Fitting a nanobody to the strands of a bacterial lipoprotein

How does a binder grip a surface made of extended strands and scattered with lysines? This site on a bacterial lipoprotein offers backbone groups that can hydrogen-bond, phenylalanine rings to pack against, and flexible positive side chains. Each contact has to repay the cost of displacing water and holding the binder's loops in place.

The target sequence, which may be one domain of the protein, is: MLLAGCAKNNVTILNSGTNEWSQIQLNGGGQQFKIDGLKGGDSKGFSFKSKKEDGGVITGNLDGKEIKSEIGYFTPNIGNNIKIILDDQGGIEIKNLPVK

The starting nanobody is: QVQLVESGGGSVQAGGSLRLSCVASGDTFSLDIMGWFRQAPGKEREGVAALITEIDETYYADSVKGRFTVSLDNAKNTVYLQMNSLKPEDTALYYCAATSSDSESVDWDSDYDYWGQGTQVTVSA

Backbone model:
Amino acid sequence: MLLAGCAKNNVTILNSGTNEWSQIQLNGGGQQFKIDGLKGGDSKGFSFKSKKEDGGVITGNLDGKEIKSEIGYFTPNIGNNIKIILDDQGGIEIKNLPVK
Amino acid sequence: QVQLVESGGGSVQAGGSLRLSCVASGDTFSLDIMGWFRQAPGKEREGVAALITEIDETYYADSVKGRFTVSLDNAKNTVYLQMNSLKPEDTALYYCAATSSDSESVDWDSDYDYWGQGTQVTVSA
């Protein structure tokens, strides 16, 4: 039996540093999420179904510098479980989390 | 079709501990995010902790990190909030919340499908 929309994506964004990241935008699977500011030590999480097939992207600003990273490929019926770790040097680490 | 019932609230002195329980009943097999919220008098409700059941991932508000732990007992459909090193600022009505896998999108801080009635936690100085 074909089941539409069975799997959700889970994305956590953690600012592991001390400096605030701003204007964070997460795009993937036809969905968009915005975080105006994420202070050091803070995190935000989103769960969503992909509406279309595309490559995912996160963008944000640290100290006036715009930084961008690819975060994986999104397709309907497949869930991605991702932890995105931001640091004080403009680093963006992408961790894929296993389903238990 | 899901009911959430909290228990374990009460009064403690600062530095004390409490464990809240939330028993889920009904169509619980469709729940994939469970969390705790709190609301102090005169303040807006805020997220405290969340647990994503499909992955080994939890979320905590900055104000409770290192002091609170969320966990789930799938066999009992019960989510727990272990609260240690309690402060007067933790005084609030604590709510259990859960969302179904059918939800299109969820901000872990706000958009939950099901809510309990709340249990009072009071921390005296």

Numbering runs sequentially along each chain and follows no antibody scheme. All structures and binding changes here come from a computer model judging predicted interfaces, and none is measured.

At the start, the binder's CDR3 loop runs along the target from Lys44 to Lys49, CDR2 reaches target Asn81, Lys83 and Lys100, and CDR1 meets target Lys8. Each variant is compared with its parent, the best design so far.

Which way does binding move with aspartate in place of Glu104 and alanine in place of Ser105, both in CDR3?

Result: Upward; predicted binding improves. Glu104 has a backbone hydrogen bond with target Lys49, whereas aspartate only grazes Gln31, Phe48 and Lys49. Ser105 rests against target Phe33 and Phe48, and alanine keeps only Phe33. Binder Asp102 also loses its backbone bond to Lys49. These thinner contacts do not explain the gain, and neither change can be credited alone. Both pass into the new parent.

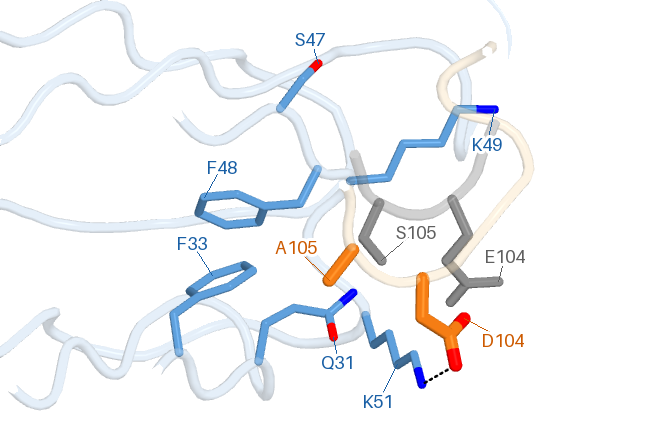
Aspartate in place of Glu104 and alanine in place of Ser105 near target Gln31, Phe33, Phe48 and Lys49, with old side chains gray, new ones orange and target residues blue. Throughout, dashed lines are the polar contacts of just the one model drawn; the text follows the consensus of the predictions, so the two can differ.

Is binding impaired by serine in place of Asp32 in CDR1?

Result: Yes, the prediction is far worse. Asp32 lies against target Lys8 and forms a salt bridge with it. With serine, the model finds no reliable way to seat the binder. A hydroxyl cannot supply the negative charge, which suggests that this ion pair is an anchor. The parent keeps Asp32.

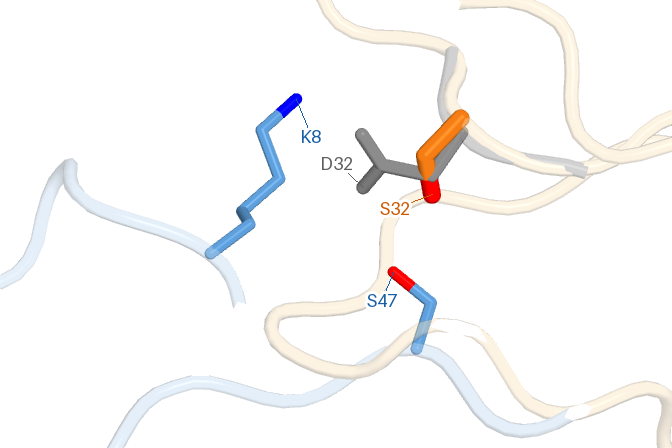
Serine in place of Asp32, laid onto the parent's pose, with target Lys8 and Ser47.

How does tyrosine in place of Glu54, in CDR2, rate as a change?

Result: Very harmful to predicted binding, most likely. Glu54 hydrogen-bonds to target Asn10 and pairs its backbone with that of Lys100. The variant has no dependable placement, so its contacts are unknown. The ring may be too bulky here, and the change is dropped.

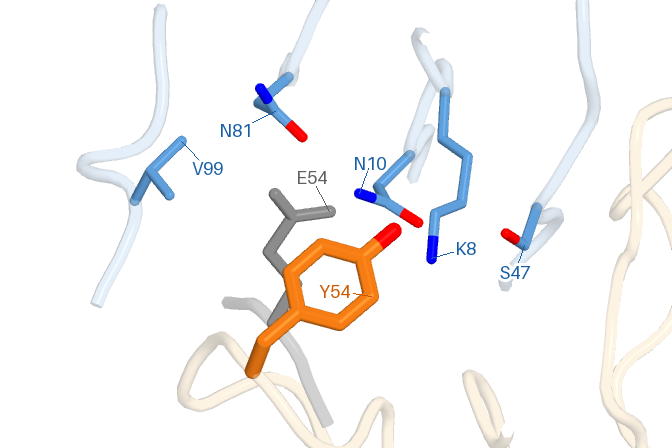
Tyrosine in place of Glu54, laid onto the parent's pose, with target Asn10, Asn81 and Val99.

Can asparagine in place of Glu57 in CDR2, together with histidine in place of Trp108 in CDR3, be regarded as beneficial?

Result: No, the pair is predicted to be strongly detrimental. Glu57 forms a salt bridge with target Lys83 and touches Leu97, while Trp108 lies against Lys44 and bonds backbone to backbone with Gly45. Asparagine removes a charge and histidine shrinks a broad aromatic surface. Either or both could explain why no convincing complex emerges, and neither is kept.

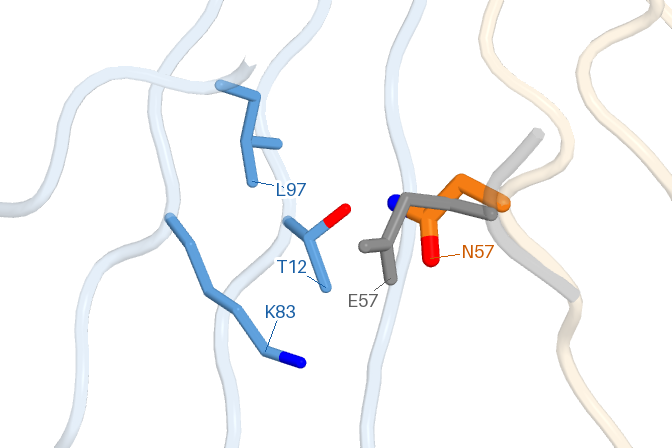
Asparagine in place of Glu57, laid onto the parent's pose, with target Thr12, Lys83 and Leu97.

In which direction does binding go with serine in place of Asp107 in CDR3?

Result: Steeply downward in the prediction. Asp107 sits against target Phe46, and the serine variant cannot be placed with confidence. In the starting design this aspartate also pairs with target Lys44, so its charge may matter beyond the packing seen in the parent. Aspartate stays.

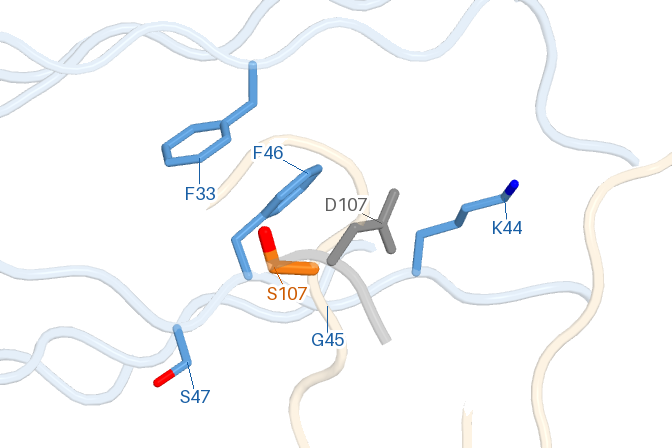
Serine in place of Asp107, with target Lys44, Gly45 and Phe46.

Does tryptophan in place of Asp102, in CDR3, impair binding?

Result: Yes, modelled binding is badly impaired. In this parent, Asp102 forms a salt bridge with target Lys49. Tryptophan removes that charge and adds a large ring, and the binding mode becomes uncertain. Lost attraction and crowding are both plausible causes. The parent is unchanged.

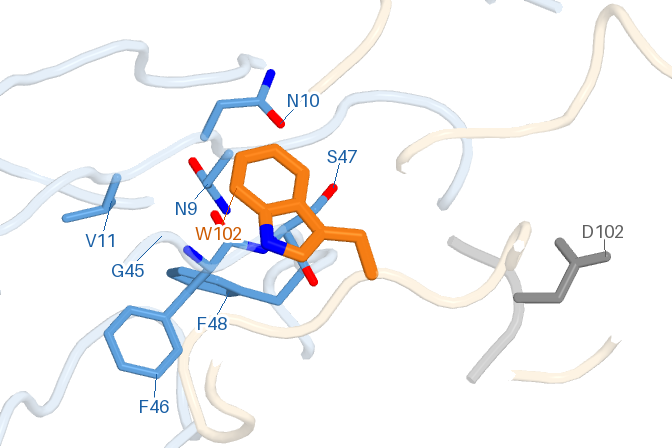
Tryptophan in place of Asp102, laid onto the parent's pose, with target Asn10, Phe46, Ser47 and Phe48.

What rating does methionine in place of Asp104, in CDR3, earn?

Result: Strongly harmful, going by the prediction. Asp104 only brushes target Gln31, Phe48 and Lys49, yet the methionine variant has no trustworthy pose. Such light contacts explain little, although a negative charge may suit the nearby lysines better than a greasy chain does. Asp104 is retained.

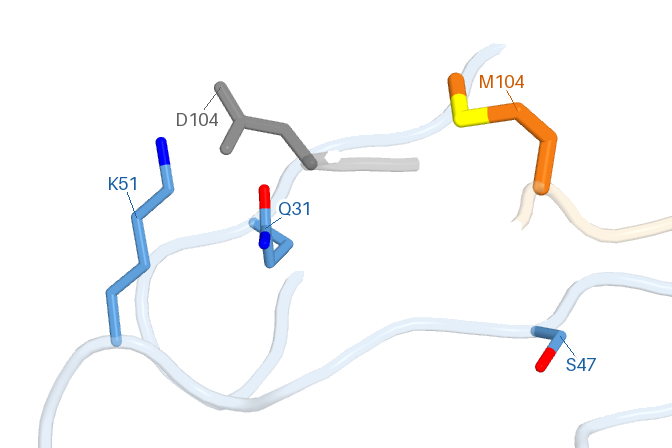
Methionine in place of Asp104, laid onto the parent's pose, with target Gln31, Ser47 and Lys51.

Does the binder benefit from asparagine in place of Ser30 in CDR1, combined with tyrosine in place of Asp109 in CDR3?

Result: No, predicted binding falls a long way. Ser30 is at the fringe of target Lys8, whereas Asp109 forms a salt bridge with Lys44. The model cannot settle on an arrangement for the variant. The lost ion pair is the more obvious suspect, but the changes are not tested apart. Both are discarded.

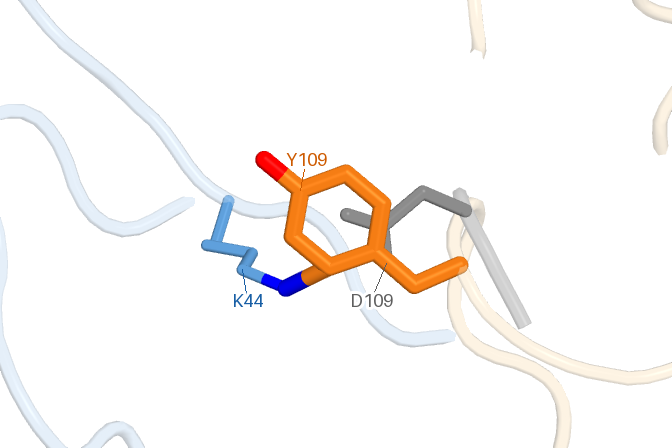
Tyrosine in place of Asp109, with target Lys44.

Which way does binding shift with glutamate in place of Asp104 and phenylalanine in place of Asp107, both in CDR3?

Result: Sharply downward, the model predicts, with no reliable pose. Glutamate restores the starting residue and keeps the charge at a position that skims target Gln31, Phe48 and Lys49. Phenylalanine replaces an acid resting on target Phe46 with a neutral ring. The outcome fits a need for aspartate at 107, though this pair cannot establish it. The parent stands.

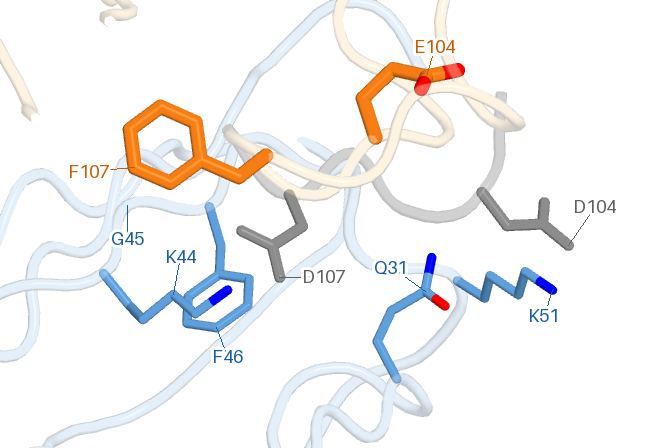
Glutamate in place of Asp104 and phenylalanine in place of Asp107, laid onto the parent's pose, with target Gln31, Lys44, Phe46 and Lys51.

Is binding impaired by aspartate in place of Val106 in CDR3?

Result: Not at all; it is predicted to be enhanced. Valine bonds through its backbone to the backbone of target Ser47. Aspartate keeps that bond and adds a salt bridge with Lys8, a likely source of the gain. Elsewhere, binder Ile52 meets target Gly45, Asp62 pairs with target Lys39, and Asp102 regains its backbone bond to Lys49, while binder Lys65 loses its bond to target Gly41. This variant becomes the parent.

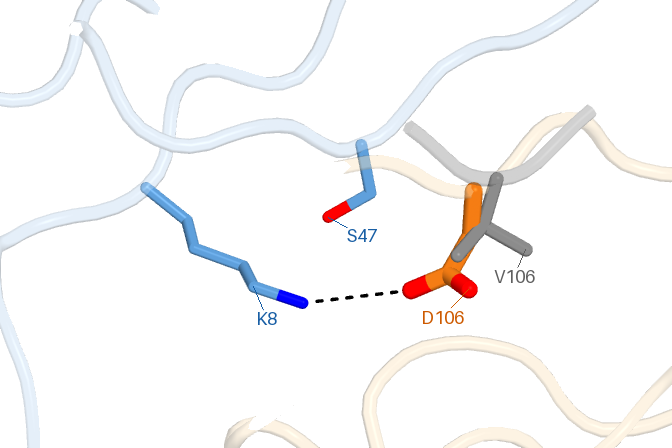
Aspartate in place of Val106, with target Lys8 and Ser47.

How should valine in place of Asp107, in CDR3, be rated?

Result: Harmful to predicted binding, most likely. Aspartate leans on target Phe46, whereas valine packs against Gly45 and bonds to its backbone. Binder Lys65, Ser101 and Asp102 gain contacts with target Gly41, Lys8 and Lys49, respectively. However, Asp32 stops packing against Lys8, Ser100 loses its backbone bond there, and Asp62 loses its salt bridge with Lys39. The rearrangement apparently costs more than it returns, and Asp107 stays.

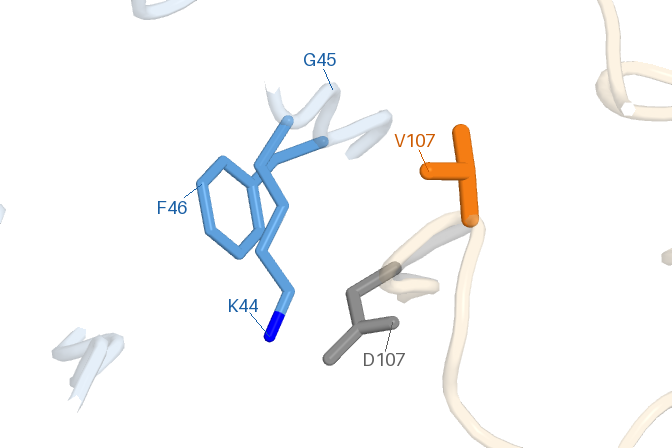
Valine in place of Asp107, with target Lys44, Gly45 and Phe46.

Can alanine in place of Glu54, in CDR2, be regarded as beneficial?

Result: Yes, the model predicts a benefit. Alanine gives up glutamate's hydrogen bond to target Asn10 and its packing on Val99, but keeps the backbone bond with Lys100. Binder Ile52 now reaches target Phe46, and binder Lys65 meets target Asp42. Given the earlier tyrosine result, a small side chain may let this loop settle more closely. Ala54 is carried forward.

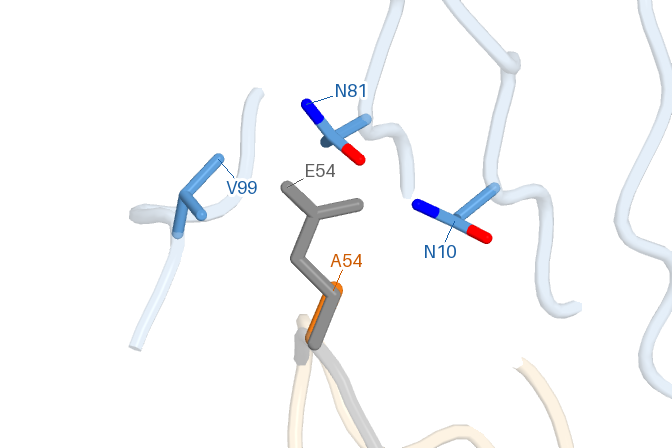
Alanine in place of Glu54, with target Asn10, Asn81 and Val99.

Where does binding head with leucine in place of Thr99 in CDR3?

Result: Far downward in the model, which no longer places the binder confidently. Thr99 makes no lasting contact with the target, so the interface offers no direct explanation. It may support the shape of CDR3 in a way that the larger leucine cannot. Threonine is kept.

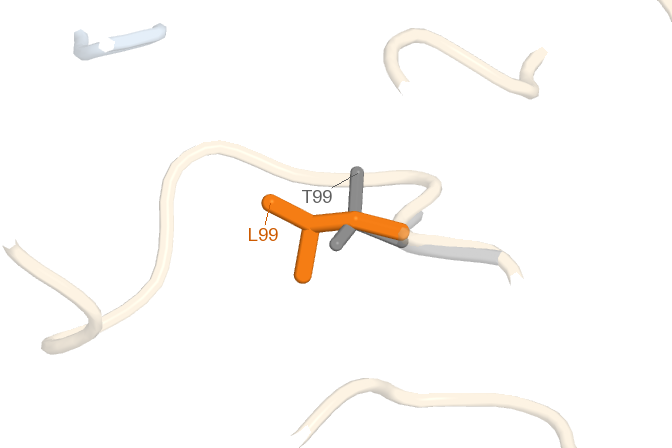
Leucine in place of Thr99, laid onto the parent's pose, with no target residue close enough to draw.

Does binding suffer with asparagine in place of Ser101 and valine in place of Asp107, both in CDR3?

Result: Yes, severely, according to the prediction. Ser101 lightly touches target Lys8 and Lys49, and Asp107 rests on Phe46. The variant's position on the target is unresolved. Valine alone was unfavorable in the previous parent, so asparagine need not be at fault. Neither change is adopted.

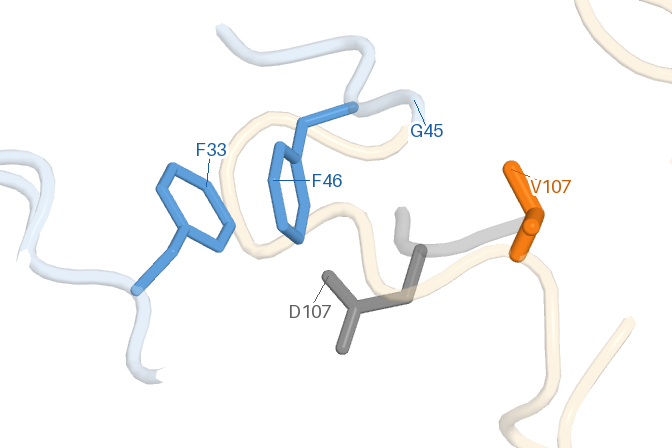
Valine in place of Asp107, laid onto the parent's pose, with target Phe33, Gly45 and Phe46.

How does valine in place of Asp107 rate by itself, now that the parent carries Ala54?

Result: Very harmful, the model suggests. Valine again trades target Phe46 for packing and a backbone bond at Gly45. Binder Ser100 and Asp102 lose their backbone bonds to target Lys8 and Lys49, and binder Lys65 no longer packs against target Asp42. A new local bond seems a poor exchange for this wider disturbance. The parent keeps its aspartate.

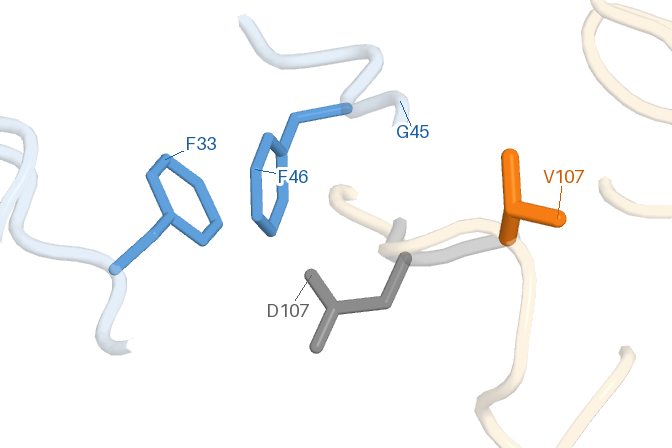
Valine in place of Asp107, with target Phe33, Gly45 and Phe46.

Is serine in place of Asp32 beneficial in the present parent, where Asp106 also reaches target Lys8?

Result: No, it is predicted to be highly detrimental. Removing the packing and salt bridge between Asp32 and Lys8 again leaves no credible pose. Asp106 apparently cannot stand in for the CDR1 acid, so both remain.

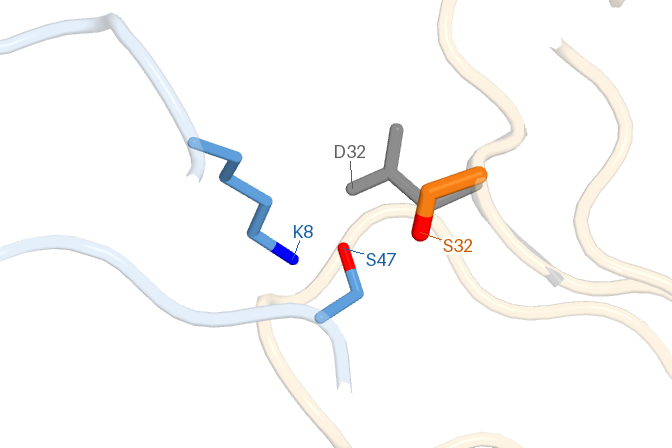
Serine in place of Asp32, laid onto the parent's pose, with target Lys8 and Ser47.

Which way does leucine in place of Ala105, in CDR3, move binding?

Result: Downward; computed binding deteriorates greatly. Alanine's methyl group sits against target Phe33. Leucine might seem a natural partner for that ring, but the variant cannot be seated reliably. Serine and alanine both fit here, which suggests that space is limited. Ala105 stays.

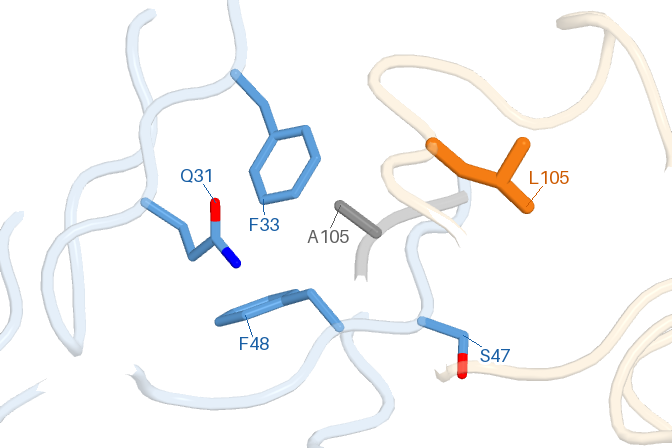
Leucine in place of Ala105, laid onto the parent's pose, with target Gln31, Phe33 and Phe48.

Is binding impaired by leucine in place of Ile52 in CDR2?

Result: Yes, it is predicted to be greatly impaired. Isoleucine fits against target Asn10, Gly45 and Phe46. Leucine keeps Gly45 and Phe46 but loses Asn10, and binder Lys65 stops packing against target Asp42. The two side chains are the same size, so the position of the branch probably matters, although these modest losses hardly explain so large a drop. Ile52 is retained.

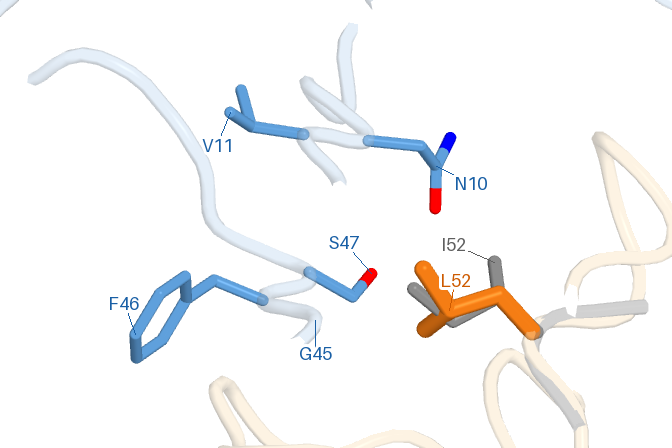
Leucine in place of Ile52, with target Asn10, Gly45 and Phe46.

The best design overall has alanine in place of Glu54, aspartate in place of Glu104, alanine in place of Ser105 and aspartate in place of Val106. Its predicted binding is far better than that of the starting nanobody, and its interface is modelled with confidence.

Its sequence is: QVQLVESGGGSVQAGGSLRLSCVASGDTFSLDIMGWFRQAPGKEREGVAALITAIDETYYADSVKGRFTVSLDNAKNTVYLQMNSLKPEDTALYYCAATSSDSDADDWDSDYDYWGQGTQVTVSA

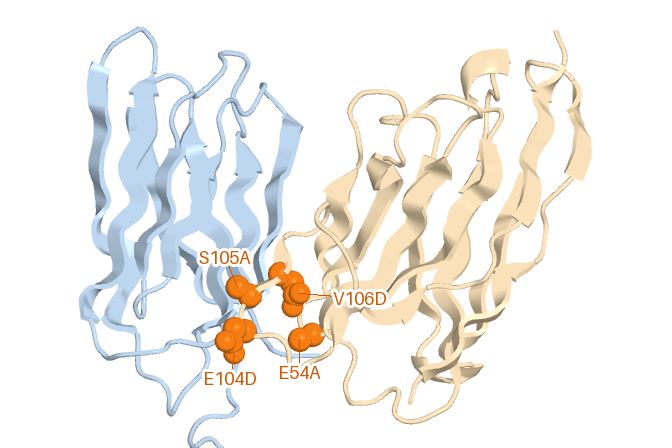
The whole final complex, with the target pale blue, the binder pale orange and the side chains that differ from the start as orange spheres.

What does this target want from a binder? The predictions favor acids placed to meet its lysines. The clearest cases are binder Asp32 and Asp106 at target Lys8. Binder Glu57, Asp62 and Asp109 pair with target Lys83, Lys39 and Lys44, though none is tested alone. Aspartate is also preferred at CDR3 positions 102, 104 and 107, even without a salt bridge in the final model.

The predictions also favor a close fit along the target's backbone. Binder Asp104, Asp106 and Trp108 bond to the backbone of target Lys49, Ser47 and Gly45, and binder Ala54 to that of Lys100. Positions 54 and 105 appear to need small side chains, position 52 does better with isoleucine than leucine, and Thr99 is best preserved despite lying off the interface. The changes the model argues against are removing the charge at 32 or 107 and putting large hydrophobic or aromatic side chains at 54, 99, 102, 104 or 105.